# An antibody Fv against a Pedobacter ATPase domain-containing protein

The target is a histidine kinase/HSP90-like ATPase domain-containing protein from Pedobacter.

Target sequence, possibly a single domain: MTTIKNIHPLSAVVLFDLLKREFPDYINTKLDAMLNIDFVHVYNEINVLFPDIIAGTALTISVSDQEITITDNGPDNDFKTALLEEHLTNFIQMKAG

Starting Fv, with heavy and light chains each numbered sequentially: VH: EVQLVESGGGLVQPGGSLRLSCAASGFTLSYYAIHWVRQAPGKGLEWVGLIYTQLQYIIYDPKFQDRATISADNSKNTAYLQMNSLRAEDTAVYYCARIDTLSLEYWGQGTLVTVSS VL: DIQMTQSPSSLSASVGDRVTITCRASRDISFFLNWYQQKPGKAPKVLIYYASNLQEGVPSRFSGSGSGTDYTLTISSLQPEDFATYYCLQSNSYPFTFGQGTKVEIK

A model of the two together, with the target as the first chain:
């Protein structure tokens, strides 16, 4: 679990739109890959999905006025979600701060 | 146009082997997981496994893992399912499928494998 | 492995009837539940994804609901073309697992 100060602040709605527009290209450039990435927005949470490589919800983003929290929902010992969390964290820090 | 076409089915004796092909067109196969699903005559659907070639990632349902091999040839845009030690209960239509959004949306027409003496 | 228990295994109904098909997962699948229709000799066709989202091109008489372990497909007014077998699929965990299917026959 990673916690980021929400300096801007970003609402869940605004962050969801930003992630859909920009995060797939961002992470695919970092990984030199063509991953399919989907997002589901429910209230103050955003579920990040990688349907070709991870079953279910890979990462959950919780948004409040003060902080943004990223939770790894991957199976135990799934190193892919730790790497994806790192890049998601870096992306959000660039946008929220 | 996204299309998947299975081939390689036919009649095989018990104990034999067969390799099925899943030819993809309208998309780059290596960018998606390709799933294999089978259906015995008059029976339900059964997930066999998947391949995602960008990460050399292959997952099987454990009940097939000892005698199934999923592979792909990206230069031919084709995935393969090799079945060994075939039994009568392996008689089925075999499909390949790809996810769109959150569901297995694109399916091939299927190829029939019949295992009998 | 997550077991999917689908019921009923078959049903007969008249045109215009409301039909309900259920799937129960052996553990929480967090809305990762799809519904498929299959007609004889054809590949399955997705109707509903992520428990409740209607696939593009699917008639609005089809709907999905549920959460946790219990999910439902509803056909609000059965039509003659709805004669088919219906399957649920969980995609929350590998291996993906299907329900056993429900054959819907038109009276």
């Amino acid at each position: 679990m990673t916690t980021i100060k929400n300096i801007h602040p970003l609402s869940a709605v605004v962050l969801f739109d930003l992630l859909k527009r920009e995060f797939p290209d961002y992470i695919n450039t970092k990984l030199d890959a063509m991953l399919n990435i989907d997002f589901v927005h429910v209230y103050n949470e955003i579920n990040v999905l990688f349907p070709d490589i991870i079953a279910g919800t890979a990462l959950t983003i919780s948004v409040s006025d003060q902080e943004i929290t990223i939770t790894d929902n991957g199976p135990d010992n799934d190193f892919k979600t730790a790497l994806l969390e790192e890049h998601l964290t870096n992306f959000i820090q660039m946008k929220a701060g | 146009e996204v299309q998947l076409v299975e081939s390689g089915g036919g009649l095989v004796q018990p104990g034999g082997s067969l390799r099925l092909s899943c030819a993809a067109s309208g998309f780059t196969l290596s960018y998606y997981a390709i799933h294999w699903v089978r259906q015995a005559p008059g029976k339900g659907l059964e997930w066999v496994g998947l391949i995602y070639t960008q990460l050399q990632y292959i997952i099987y349902d454990p009940k097939f893992q000892d005698r199934a091999t999923i592979s792909a040839d990206n230069s031919k845009n084709t995935a393969y399912l090799q079945m060994n030690s075939l039994r009568a209960e392996d008689t089925a239509v075999y499909y390949c499928a790809r996810i769109d959004t959150l569901s297995l949306e694109y399916w091939g027409q299927g190829t029939l494998v019949t295992v009998s003496s | 492995d997550i077991q999917m228990t689908q019921s009923p295994s078959s049903l007969s109904a008249s045109v215009g009837d409301r039909v309900t098909i259920t799937c129960r997962a052996s553990r929480d699948i967090s809305f990762f539940l799809n519904w498929y229709q299959q007609k004889p000799g054809k590949a399955p066709k997705v109707l509903i994804y992520y428990a409740s989202n209607l696939q593009e091109g699917v008639p609005s008489r089809f709907s999905g609901s549920g959460s946790g372990t219990d999910y439902t497909l509803t056909i609000s007014s059965l039509q003659p073309e709805d004669f088919a077998t219906y399957y649920c699929l969980q995609s929350n965990s590998y291996p993906f697992t299907f329900g056993q299917g429900t054959k819907v026959e038109i009276k």

All structures and binding effects described here are computed predictions, not experimental measurements.

## The heavy-chain loops around target D52 and I53

Trial 1 combines heavy L55F and Y57Q in CDR-H2 and is predicted to bind more tightly than the starting design. Both old side chains rest against target I53. The larger heavy F55 also reaches target L35 and K80, while heavy Q57 trades packing for a hydrogen bond to the target I53 backbone. Either may help, and both pass into the parent, the best design so far.

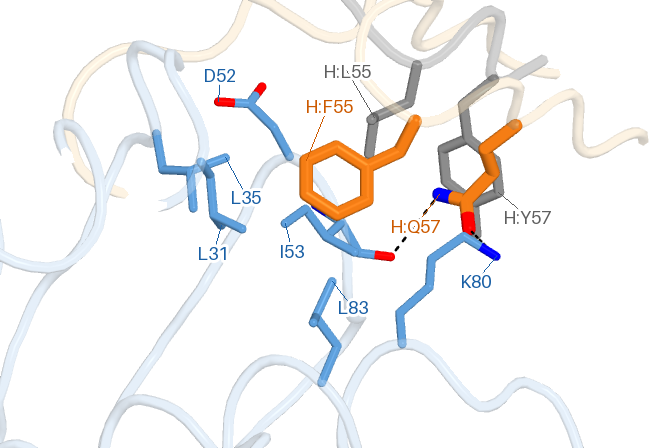
Heavy L55F and Y57Q near target L35, I53 and K80, with old side chains gray, new ones orange and target residues blue. Dashes in these pictures mark polar contacts in a single prediction; some don't hold up in repeat predictions, and the text doesn't count them.

Trial 2, heavy Q57P with light F32Q in CDR-L1, greatly underperforms the parent in silico. Proline cannot donate the hydrogen bond to target I53. Light Q32 hydrogen-bonds to target T57 but gives up the ring's hydrophobic contact with target L49. Either loss could matter, and neither substitution is kept.

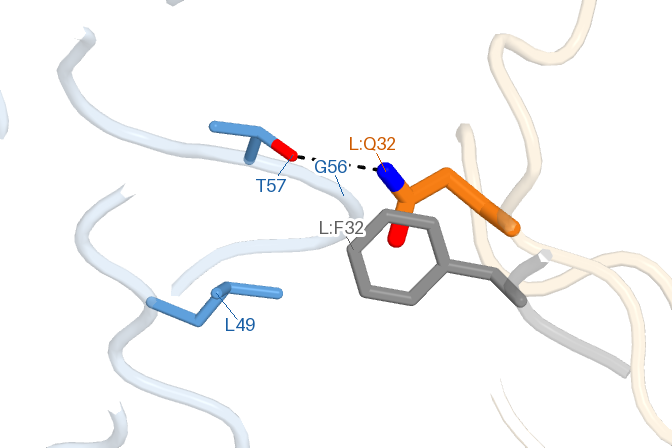
Light F32Q beside target L49, G56 and T57.

In trial 3, heavy A33Q in CDR-H1 is predicted to be severely damaging. The alanine lies against target D52 and hydrogen-bonds to it through its backbone. The variant has no reliably modelled binding position, suggesting that a longer side chain does not fit.

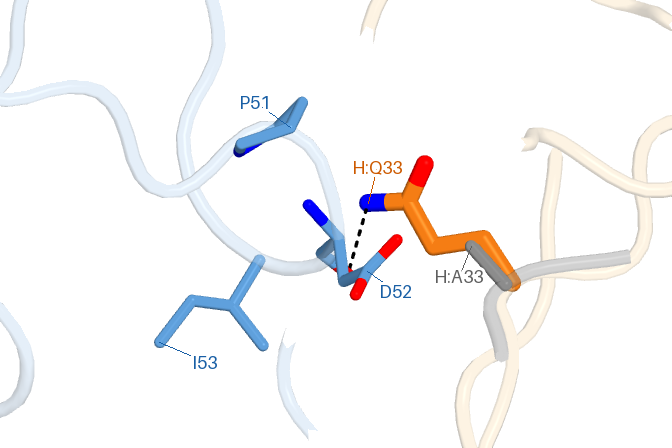
Heavy A33Q near target P51, D52 and I53.

Trial 4 pairs heavy Y52F in CDR-H2 with heavy T101H in CDR-H3, giving a better predicted binder and a new parent. Without the hydroxyl, heavy F52 still meets target D52 and I53 and adds the nonpolar L35. Heavy Y32 also gains contact with target D52. Heavy T101 grazes target D38 and P51, whereas histidine makes no persistent contact. Better packing is a plausible explanation, but neither substitution is tested alone.

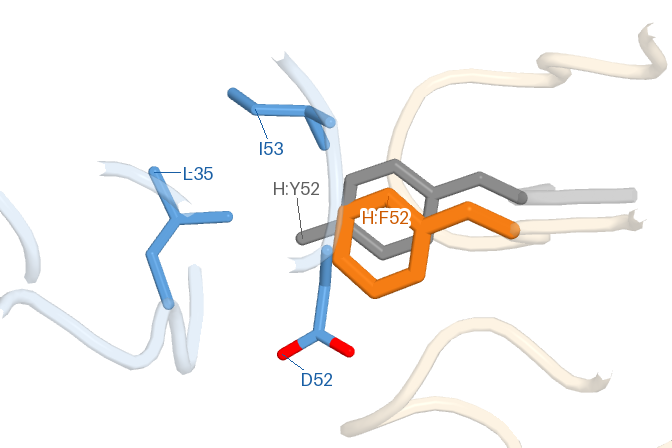
Heavy Y52F with target L35, D52 and I53.

Trial 5, heavy F52V with light F32Y, is predicted to bind far more weakly. The short valine keeps target I53 but loses L35 and D52, and heavy F55 and Q57 lose interactions with target K80. Light Y32 exchanges packing against target T57 for a hydrogen bond. Either site could be responsible.

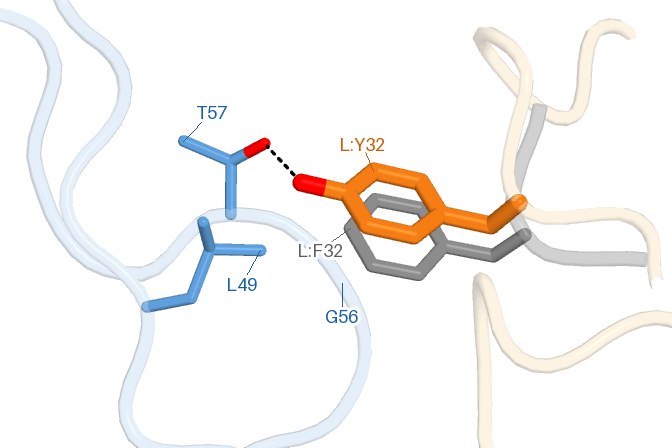
Light F32Y near target L49, G56 and T57.

Heavy F55E, in trial 6, is predicted to be strongly deleterious. The phenylalanine covers target L35, I53 and K80, while the glutamate variant cannot be placed with confidence. Despite the lysine, this patch appears to favor a hydrophobic partner over a negative charge.

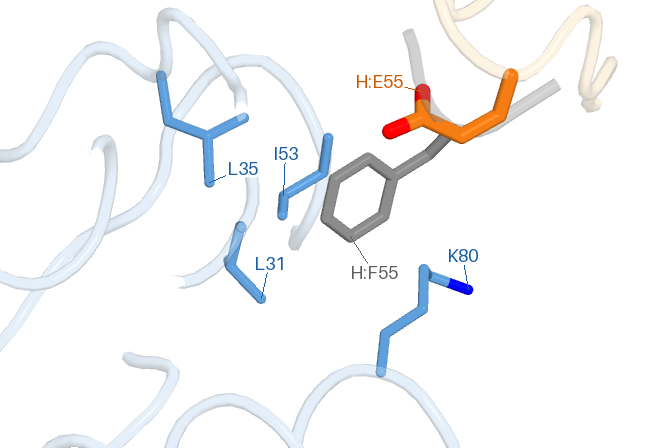
Heavy F55E overlaid on the parent's pose, with target L31, L35, I53 and K80.

## CDR-L3 and target A55

Trial 7 introduces light Y94W in CDR-L3 and is predicted to be neutral, so the parent stays. Both rings lean on target A55, and the larger one finds no additional partner.

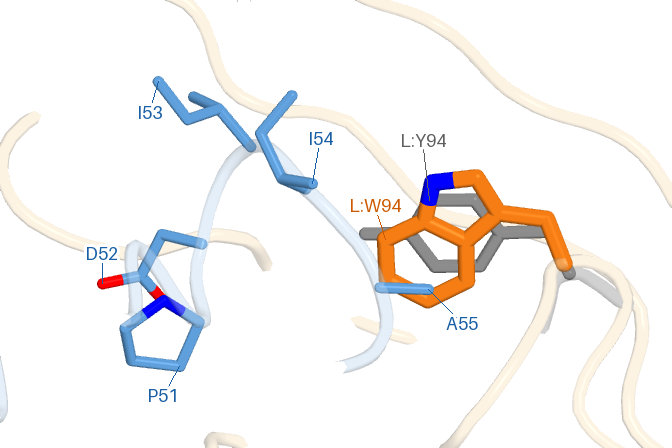
Light Y94W beside the target loop from P51 to A55.

Trial 8, light S93W with Y94L, underperforms in silico. Light S93 brushes target A55, but tryptophan finds no lasting contact. Light L94 still meets target A55, yet light N92 loses its backbone hydrogen bond with target G56, so the pair may disturb the loop's shape.

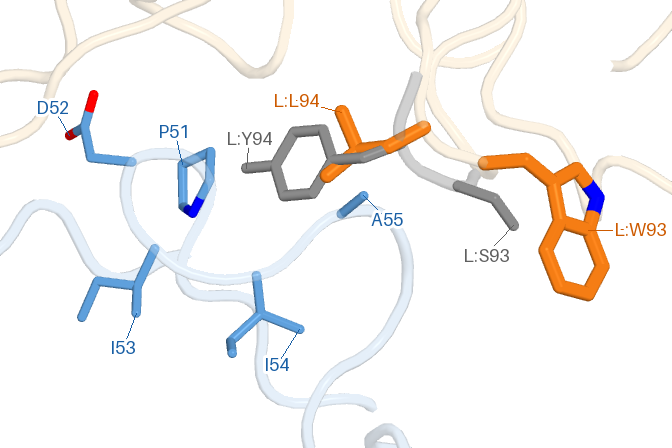
Light S93W and Y94L along target P51 to A55.

Trial 9 joins light F32Y to light F96V in CDR-L3 and yields a much poorer predicted binder. In the parent, light F32 lies against target L49, G56 and T57, and light F96 only skims target A55. The variant's pose is too uncertain for contacts to explain the result.

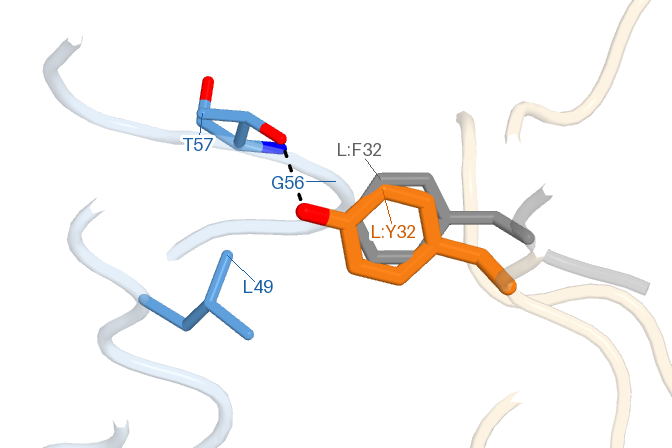
Light F32Y with target L49, G56 and T57.

## CDR-H1 and the light-chain contacts

In trial 10, heavy Y31I and Y32A in CDR-H1 are predicted to be tolerated, with no clear gain, and are not kept. Heavy I31 retains target M34 but loses the backbone hydrogen bond to target N36. Heavy A32 leaves target N36 and scarcely reaches D52, while heavy Q54 gains target A33. Neither ring seems essential in this parent.

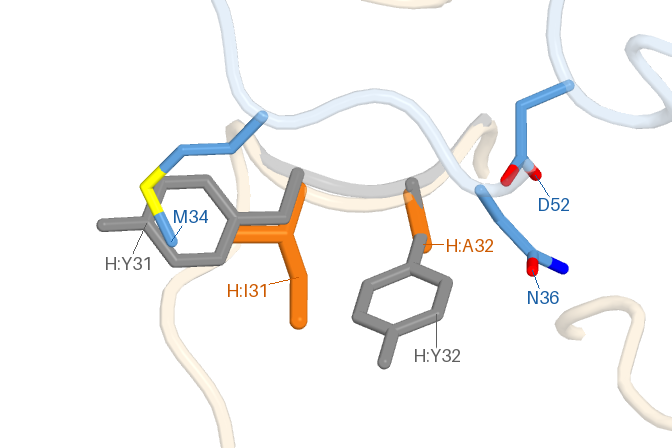
Heavy Y31I and Y32A near target M34, N36 and D52.

Trial 11, heavy Y32G with light S91I in CDR-L3, is predicted to be highly damaging. In the parent, heavy Y32 contacts target N36 and D52, and light S91 pairs its backbone with that of target G56. No dependable pose emerges for the variant. Glycine may loosen CDR-H1, or the branched isoleucine may crowd CDR-L3.

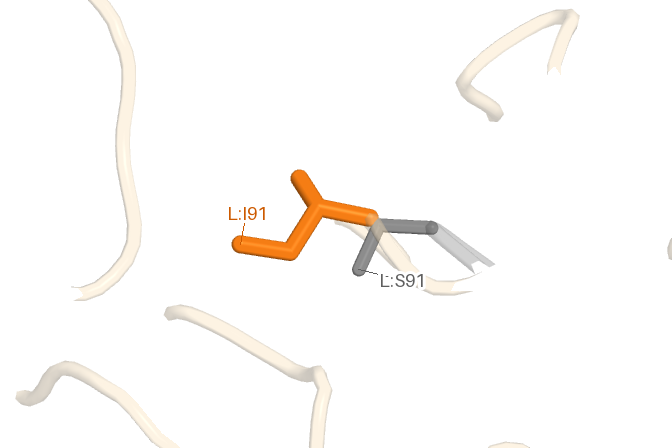
The light S91I substitution in close-up.

With light F32L and light Y50W in CDR-L2, trial 12 is predicted to bind much more weakly. Leucine keeps target L49 and G56 but loses T57. Tryptophan extends the contact with target V40 to the strand residues D38 and L49, while heavy Y32 loses target D52. Broader contact at one position does not ensure a better interface.

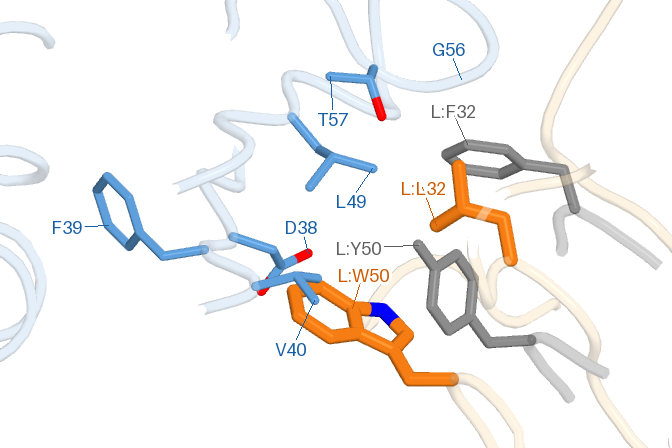
Light F32L and Y50W among target D38, V40, L49, G56 and T57.

Trial 13, heavy A33K, greatly underperforms in silico. Lysine might seem a natural partner for target D52, but the alanine's close contact gives way to an uncertain pose. As with glutamine, lack of room is the likely cause.

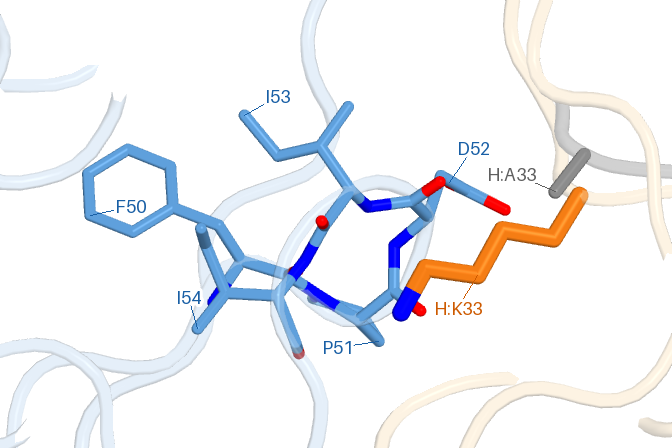
Heavy A33K overlaid on the parent's pose, near target P51, D52 and I53.

## The loops around target N36, D38 and V40

Light F96Y, in trial 14, is predicted to be beneficial and enters the parent. The tyrosine only brushes target P51 and A55, where phenylalanine brushes A55. The larger changes lie elsewhere: heavy Q54 gains target A33 and a hydrogen bond to the target D32 backbone, and heavy H101 replaces heavy Y31 in bonding to target N36. Heavy Y32 leaves target N36 and D52. The added hydroxyl may act indirectly, by shifting how the Fv sits.

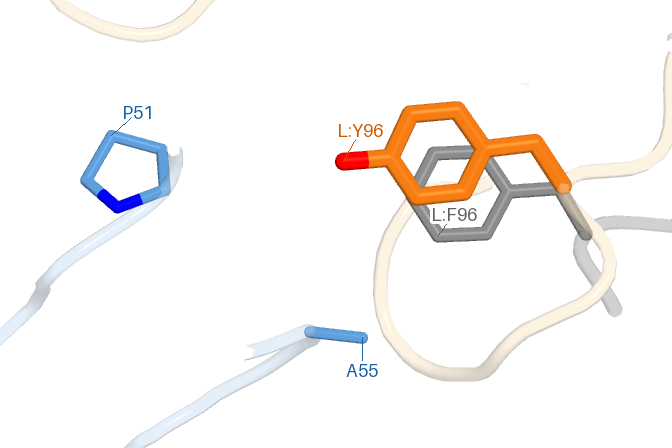
Light F96Y near target P51 and A55.

Trial 15 combines heavy Y31I with light Y94I and is a far poorer predicted binder. The isoleucines keep target M34 and A55, respectively. Heavy I31 gains a backbone hydrogen bond to target N36, while heavy H101 loses packing against target D38. These contacts hardly explain so large a drop. Trials 7, 8 and 10 hint that light position 94 prefers a ring, though its removal is never isolated.

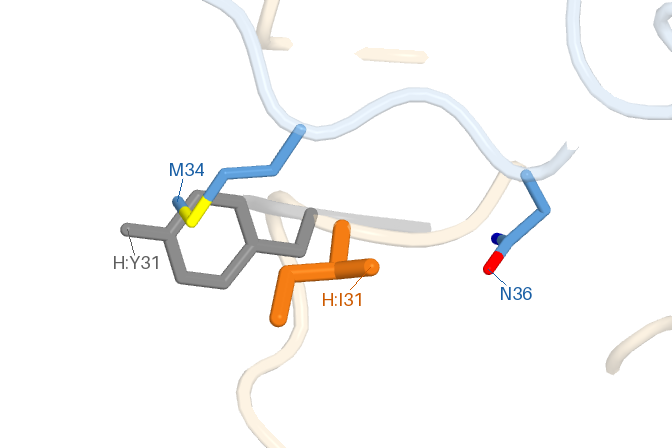
Heavy Y31I near target M34 and N36, with the parent overlaid on the variant's pose.

In trial 16, light Y50M is predicted to be deleterious. The flexible methionine does not hold the tyrosine's contact with target V40. Heavy Y31 and Y32 regain their earlier contacts, but heavy Q54 loses its hydrogen bond to target D32, and heavy H101 those to target N36 and D38. The tyrosine may help steady the whole arrangement.

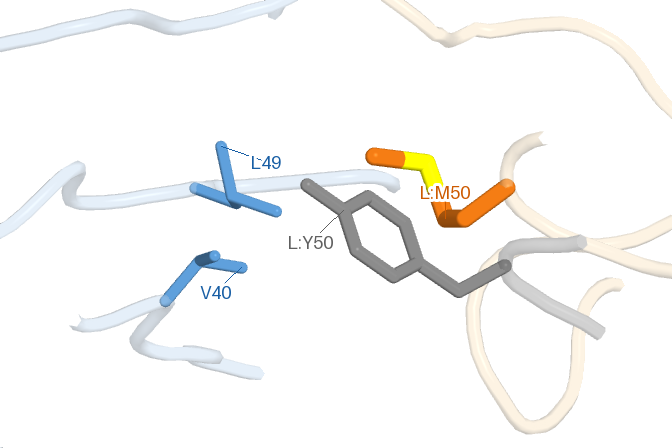
Light Y50M beside target V40 and L49.

Trial 17, heavy Y32G with heavy L102I in CDR-H3, is predicted to bind more weakly. Glycine gives up target M34, and isoleucine, which branches closer to the backbone than leucine, keeps target L49 but misses P51. Heavy H101 also loses target D38. A new backbone hydrogen bond from heavy I99 to target N36 apparently does not compensate.

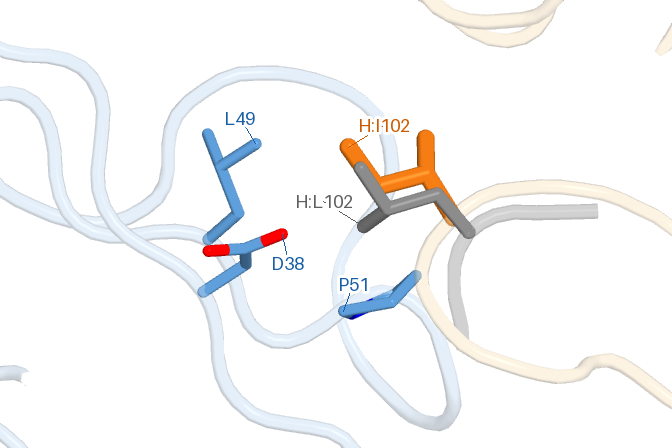
Heavy L102I with target D38, L49 and P51.

Trial 18 pairs light F32Y with Y50F and underperforms by a wide margin in silico. Both rings keep their partners, and light Y32 adds hydrogen bonding to target T57. As in trial 16, however, CDR-H1 regains its earlier contacts while heavy Q54 and H101 lose their bonds to target D32 and N36, respectively. That shift may contribute, since the local contacts do not explain the loss.

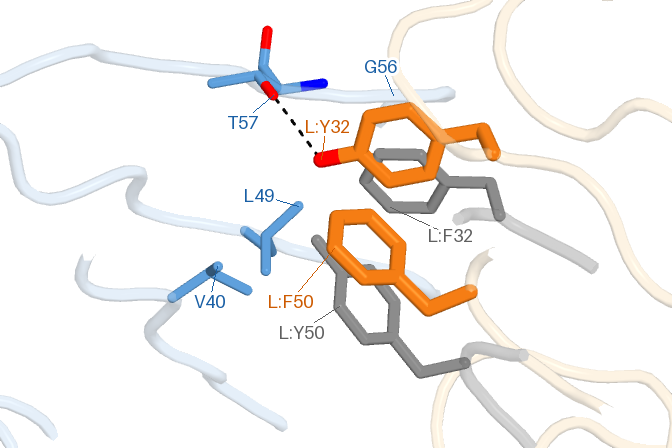
Light F32Y and Y50F near target V40, L49, G56 and T57.

## The interface as a whole

The best design is the parent from trial 14, which carries heavy Y52F, L55F, Y57Q and T101H with light F96Y. It is predicted to bind far more tightly than the starting Fv, through a confidently modelled interface.

Final sequence: VH: EVQLVESGGGLVQPGGSLRLSCAASGFTLSYYAIHWVRQAPGKGLEWVGLIFTQFQQIIYDPKFQDRATISADNSKNTAYLQMNSLRAEDTAVYYCARIDHLSLEYWGQGTLVTVSS VL: DIQMTQSPSSLSASVGDRVTITCRASRDISFFLNWYQQKPGKAPKVLIYYASNLQEGVPSRFSGSGSGTDYTLTISSLQPEDFATYYCLQSNSYPYTFGQGTKVEIK

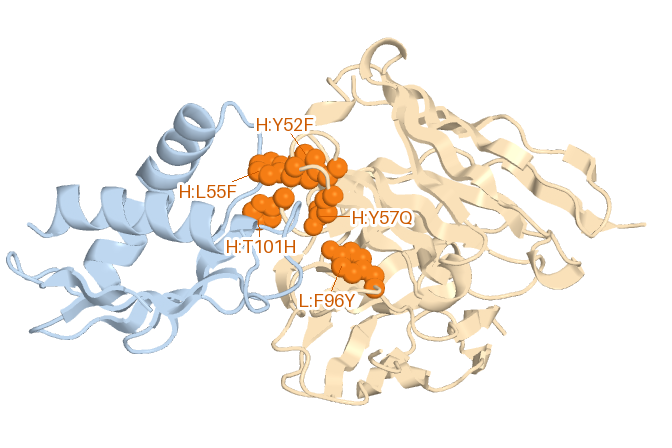
The final complex, with the target pale blue, the binder pale orange and side chains that differ from the start as orange spheres.

The predictions favor hydrophobic rings at heavy 52 and 55 over target L35 and I53, alongside glutamines at heavy 54 and 57 that bond to the target backbone. In CDR-H3, heavy I99 and L102 supply aliphatic contact around target P51 and L49, while the polar heavy H101 engages target N36 and D38.

On the light chain, they favor phenylalanine at 32, tyrosines at 50 and 96, probably an aromatic residue at 94, and a backbone at 91 and 92 that can pair with target G56.

They argue against long side chains at heavy 33, a negative charge at heavy 55 and methionine at light 50. Every replacement of light F32 also fares much worse, though always alongside another substitution. An added hydrogen bond or a wider contact is best judged together with what shifts across the rest of the predicted interface.